Q: The target is a bacterial HTH arsR-type domain-containing protein.

Target sequence: MDLKTATEIGKCLSNETRFQIMEWLKEPEKNFPPHETLKHFNDGVCVTYIQEKAGLSQSTISTYLTNMEKCGLLISTRHGKWSYLKRNENTIGKFIKFLK

Starting binder: GAAEVERLIRELREVKRTAKSAKEFARKAREILERLKKERDPQAVKDGLGNAHSIIRQYAKANGAPSEERIDKLHFEVLEAYREAYERLKRRQQ

A model of the two together, with the target as the first chain:
């Protein structure tokens, strides 16, 4: 991981809500019921569930989640019309190593 | 118990069908959630809160209220209650 990539991750995490989203996704089955369509958390949590829990406008949360995906912190998977988000543990691990 | 949780969920479905406004839905749903959270069976409460979350989502979708502040707060409240019920259940299983 280079300095430019690490800086973008740091910028992405400079917001309490974006940090909180990363914390919720550590234990998705604790923080969210399973989605009606997808009964497991292998691909993470439905975007709309994350938006609901954060309690911010849809445009604000959508911007946050897009930025978190673009900086590599989140992985998006699509099933039908629904998008699911999970932590990118590989990227997170590299970021932690960069800071140590 | 579990029977009371099921009755409360049926009541919430009825409120979804009959509420005349998002304000009325949110008020009645919150009252039901408070009663549901107090039930003693953590498994039943957790499963009931999952069902309640689904019913609230269906209401919001059908009534064009995903940006309604009252409904946004209700979504957060039910998901926080779900997490608390999960933790209660996990402690009982230890």
């Amino acid at each position: 991981m280079d300095l430019k990539t690490a800086t973008e991750i740091g910028k992405c995490l400079s917001n309490e809500t974006r940090f909180q989203i990363m914390e919720w996704l550590k234990e998705p089955e604790k923080n969210f019921p399973p989605h009606e369509t997808l009964k497991h958390f292998n691909d993470g949590v439905c975007v709309t569930y994350i938006q609901e829990k954060a309690g911010l406008s849809q445009s604000t949360i959508s911007t946050y989640l897009t930025n978190m995906e673009k900086c590599g912190l989140l992985i998006s998977t699509r099933h039908g019309k629904w998008s699911y988000l999970k932590r990118n543990e590989n990227t997170i691990g590299k970021f932690i190593k960069f800071l140590k | 118990g579990a029977a009371e949780v099921e009755r409360l969920i049926r009541e919430l479905r009825e409120v979804k069908r009959t509420a005349k406004s998002a304000k009325e839905f949110a008020r009645k749903a919150r009252e039901i959630l408070e009663r549901l959270k107090k039930e003693r069976d953590p498994q039943a409460v957790k499963d009931g809160l999952g069902n309640a979350h689904s019913i609230i989502r269906q209401y919001a979708k059908a009534n064009g209220a995903p940006s309604e502040e009252r409904i946004d707060k209700l979504h957060f409240e039910v998901l926080e209650a779900y997490r608390e019920a999960y933790e209660r259940l996990k402690r009982r299983q230890q």

A: All structures and binding effects described here come from computation rather than measurement.

Q: What does S54H, in the binder's third helix, do?

A: Computed binding goes up, and this mutant becomes the working design. Serine hydrogen-bonds to target E36, whereas histidine only grazes it. Binder D72 gains contact with target G55, but the contacts don't clearly explain the improvement.

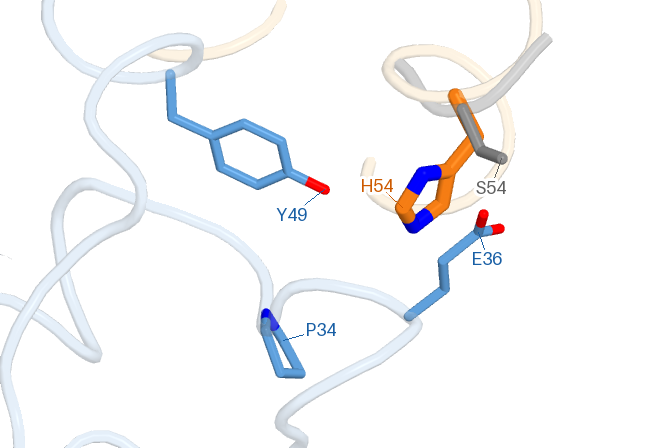
S54H near target P34, E36 and Y49, with the old side chain gray, the new one orange and target residues blue. Throughout, dashed lines are the polar contacts of just the one model drawn; only those that persist from model to model count as bonds in the text.

Q: And D72Q, in the fourth helix?

A: It ranks better and is kept. Aspartate rests against target G55, while glutamine lightly brushes target E52, G55 and L56. Removing a negative charge near E52 may help.

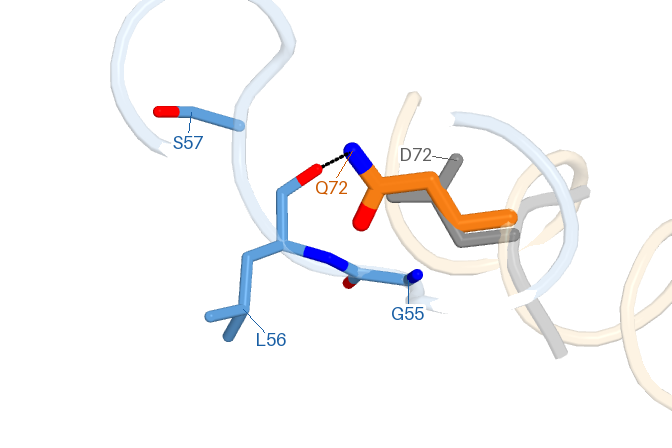
D72Q beside target G55, L56 and S57.

Q: What about L79D, in the same helix?

A: It is predicted to be severely damaging, so leucine stays. L79 nestles against target F32, P33 and K53, and the mutant cannot be placed reliably. Burying a charge in this largely nonpolar patch is probably costly.

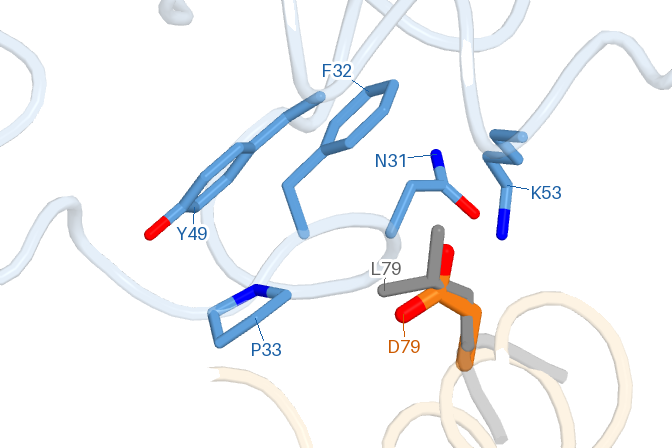
L79D with target F32, P33 and K53.

Q: How does the loop substitution S67D fare?

A: It ranks about the same and is not adopted. Serine has no lasting target contact. Aspartate adds a hydrogen bond to the backbone of target Q58, with no evident benefit.

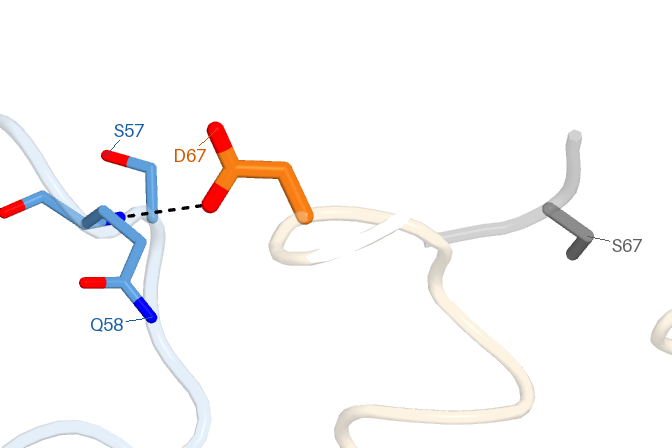
S67D near target S57 and Q58, with the old binder overlaid on the new pose.

Q: What happens with R57P, R83E and E87G together?

A: The mutant comes out far behind in the prediction and is dropped. It has no dependable bound arrangement. In the working design, third-helix R57 engages target T48, Y49 and E52, while fourth-helix R83 and E87 touch target K30, with E87 forming a salt bridge. Proline and glycine could both remove contacts and destabilize helices, but no single substitution can be blamed.

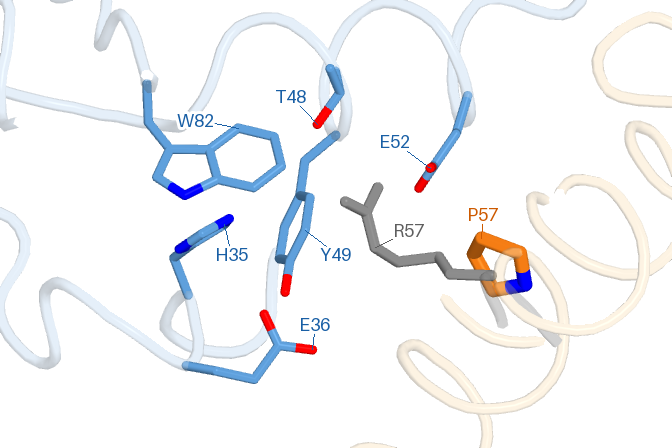
R57P overlaid on the earlier pose, near target T48, Y49 and E52.

Q: And P66R, S67D and R92E together?

A: This mutant is more likely to bind, by the model, and all three substitutions join the working design. None of the old residues touches the target consistently. In the loop, R66 now lies against target Q58, and D67 meets target S57 and hydrogen-bonds to the Q58 backbone. E92, in the fourth helix, makes no lasting contact. Binder R57 also gains a salt bridge to target E36, while binder L79 loses target F32. S67D alone changes little, so the gain seems to need at least one of its companions.

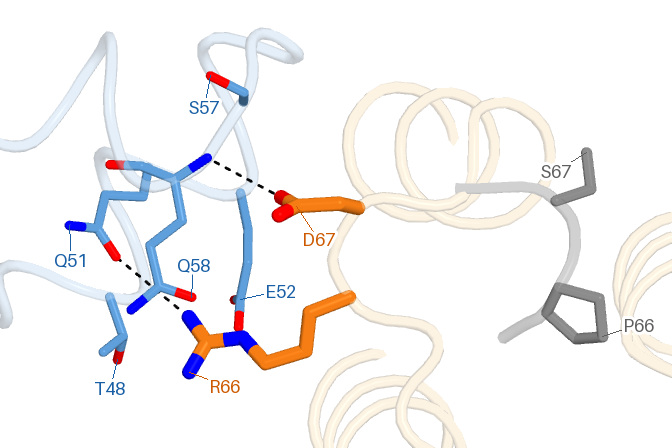
P66R and S67D near target S57 and Q58, with the old binder overlaid on the new pose.

Q: What does R57I do?

A: Computed binding falls sharply, and arginine stays. Isoleucine still touches target T48, Y49 and E52, but cannot make arginine's hydrogen bond to T48 or its salt bridges to target E36 and E52. Binder H53 also loses its hydrogen bond to E52, and binder F76 parts from target K53. Nonpolar contact alone seems insufficient in this acidic spot.

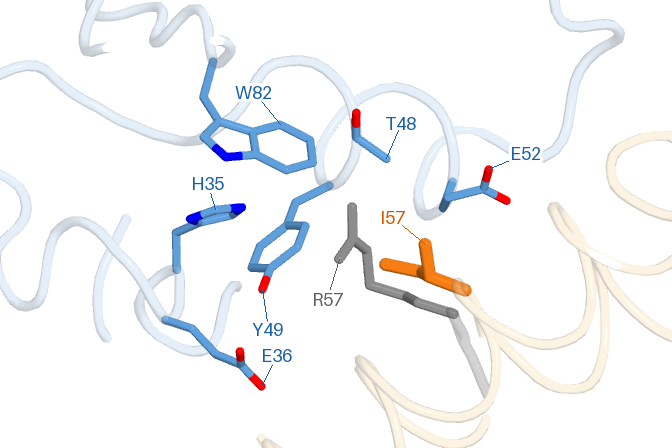
R57I among target E36, T48, Y49 and E52.

Q: How about H75R, in the fourth helix?

A: It ranks far worse and is set aside. Both side chains lie against target E52, but arginine forms no salt bridge despite its charge. Hydrogen bonds from binder H53 to target E52 and binder D67 to target Q58 disappear, suggesting that the longer side chain disturbs the fit.

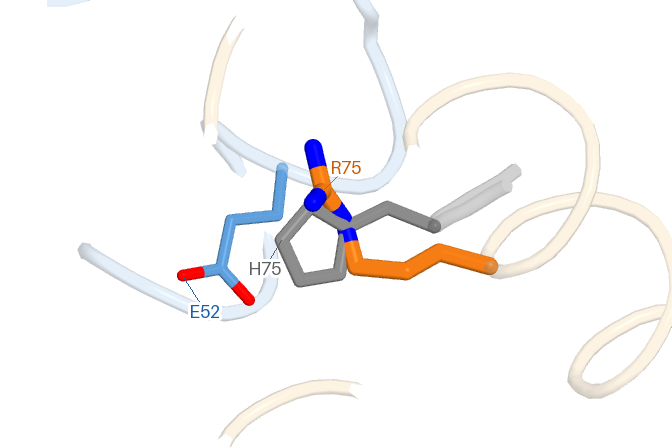
H75R beside target E52.

Q: And Q72K?

A: It is predicted to be tolerated, with no real gain, so glutamine remains. In the current working design, Q72 touches target G55 and hydrogen-bonds to the backbone of target L56, whereas lysine only skims that area. Target E36 trades its salt bridge with binder R57 for a hydrogen bond with binder H54. Avoiding aspartate's charge may matter more here than any particular contact.

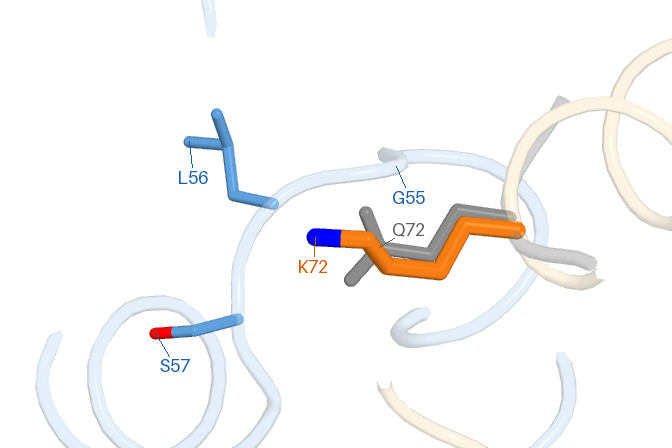
Q72K beside target G55, L56 and S57.

Q: What comes of H75A?

A: The mutant is much less likely to bind, by the model, and histidine stays. Alanine still touches target E52, but binder R57 loses its salt bridge to target E36, and binder D67 its hydrogen bond to target Q58. Since both larger and smaller replacements do poorly, histidine's shape may help seat the interface.

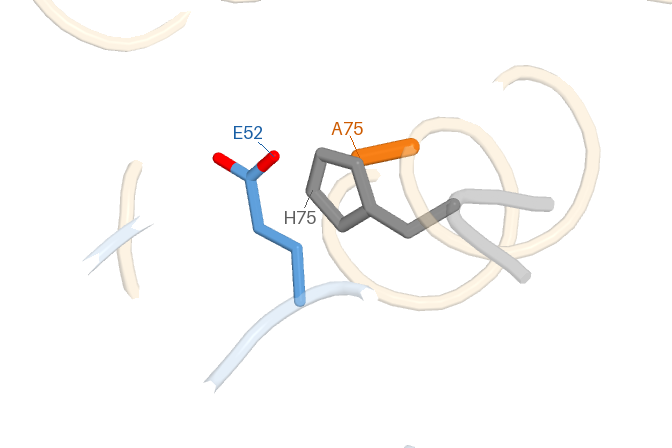
H75A beside target E52.

Q: What about Y86Q, further along that helix?

A: Computed binding drops steeply, so tyrosine is retained. Its ring spans target E29 and K30, while glutamine reaches only K30. Binder D67 and Q72 also give up contacts. The broad aromatic surface probably supports this end of the interface.

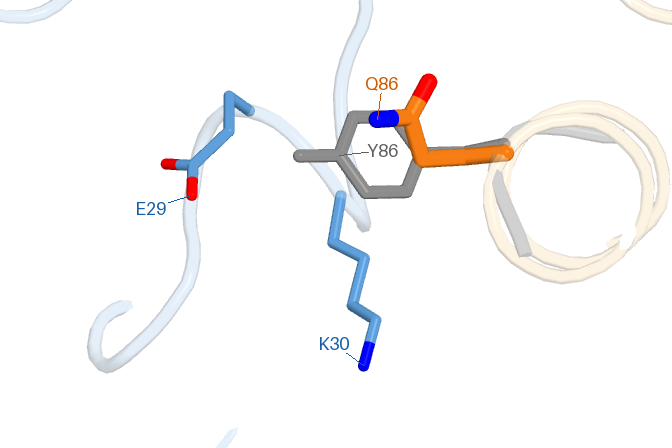
Y86Q with target E29 and K30.

Q: And Y82R, one helical turn earlier?

A: It comes out behind in the prediction and is not kept. Tyrosine sits against target F32 and P33. Arginine loses F32 but hydrogen-bonds to target Y49 and the backbone of target P34. Meanwhile, binder H53 leaves target P33 and Y49, and binder R57 loses its bond to target T48. The new bonds apparently don't repay those losses.

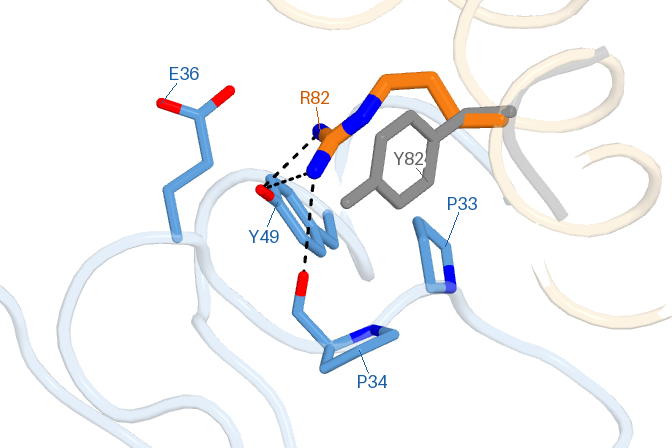
Y82R near target P33, P34 and Y49, with the old binder overlaid on the new pose.

Q: How does R57L fare?

A: It ranks worse, leaving the working design unchanged. Like isoleucine, leucine touches target T48, Y49 and E52 without arginine's salt bridges or hydrogen bond. Its smaller penalty might reflect leucine's better fit in a helix, or a new hydrogen bond from binder H75 to target E52.

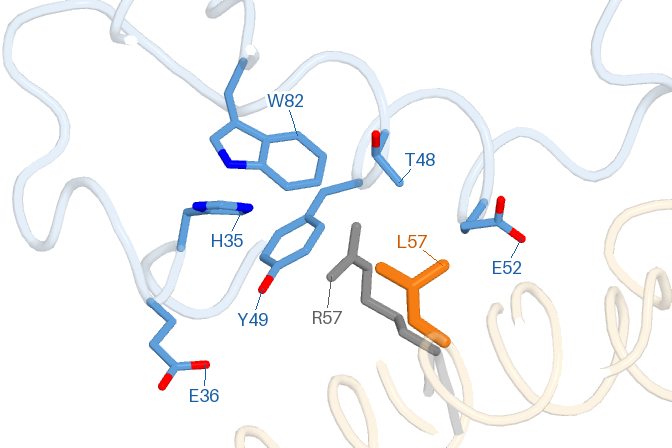
R57L among target E36, T48, Y49 and E52.

Q: What does E87R do?

A: The substitution is predicted to be highly damaging and is rejected. Glutamate's salt bridge with target K30 gives way to two neighbouring positive charges, with binder R83 also close to that lysine. Repulsion is the likely cause, and binder R57 loses its bridge to target E36 too.

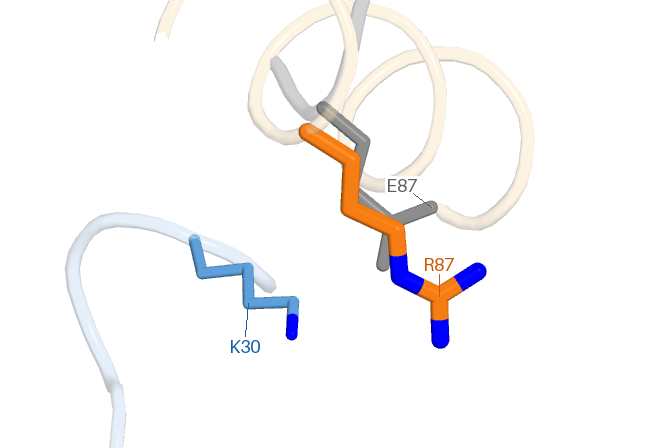
E87R beside target K30.

Q: And Y86N?

A: Computed binding goes down, so tyrosine stays. Asparagine loses target E29 but keeps target K30 and hydrogen-bonds to its backbone. That bond may be why it costs less than glutamine.

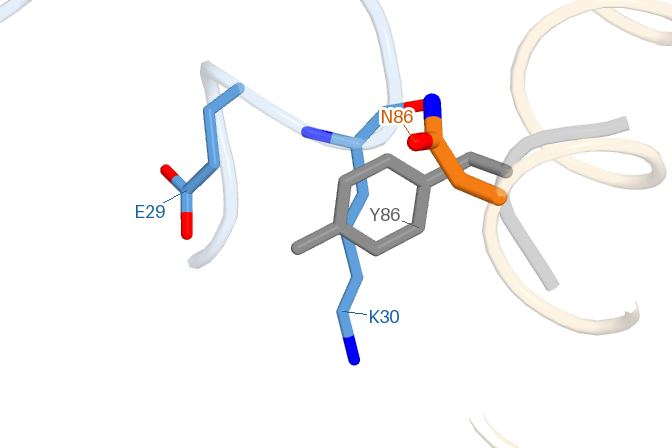
Y86N with target E29 and K30.

Q: What about Y82A?

A: It ranks far worse and is discarded. Alanine removes the ring that covers target F32 and P33, and the model finds no convincing placement for the binder. Together with Y82R, this suggests that bulk matters here, preferably aromatic bulk.

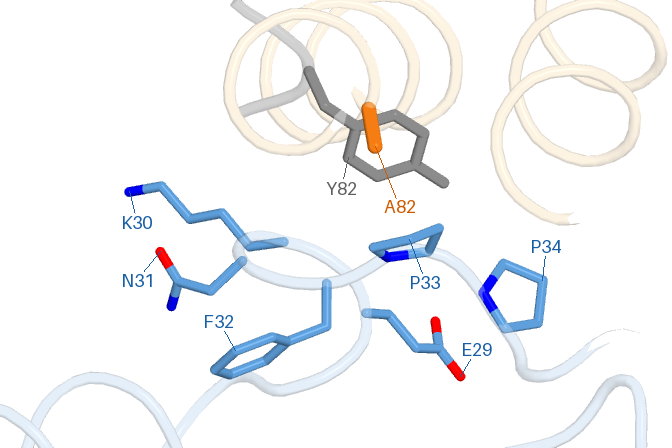
Y82A near target F32, P33 and P34.

Q: Which design is best overall?

A: The working design carrying S54H, P66R, S67D, D72Q and R92E ranks far better than the start, and its interface is predicted with confidence.

Its sequence: GAAEVERLIRELREVKRTAKSAKEFARKAREILERLKKERDPQAVKDGLGNAHHIIRQYAKANGARDEERIQKLHFEVLEAYREAYERLKREQQ

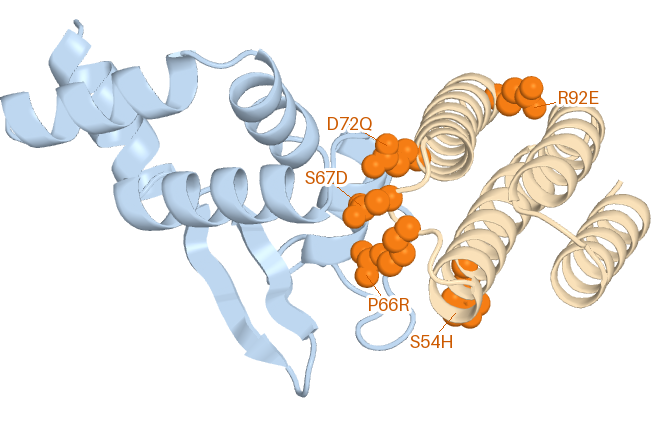
The final complex, with the target pale blue, the binder pale orange and side chains that differ from the start as orange spheres.

Q: What does this target want from a binder?

A: The predictions favor an interface carried by the binder's third and fourth helices. Binder L79 and Y82 supply nonpolar and aromatic surface around target F32 and P33, and binder Y86 lays a ring across target E29 and K30. Charges are complementary: binder R57 pairs with target E36 and E52, and binder E87 with target K30. Beside target E52, histidine is preferred at binder position 75.

The model also favors binder H54 over serine, glutamine or lysine over aspartate at 72, and R66, D67 and E92 as a set. It disfavors aspartate at 79, a positive charge at 87, aliphatic replacements for R57, and giving up the rings at 75, 82 or 86, even in exchange for new hydrogen bonds.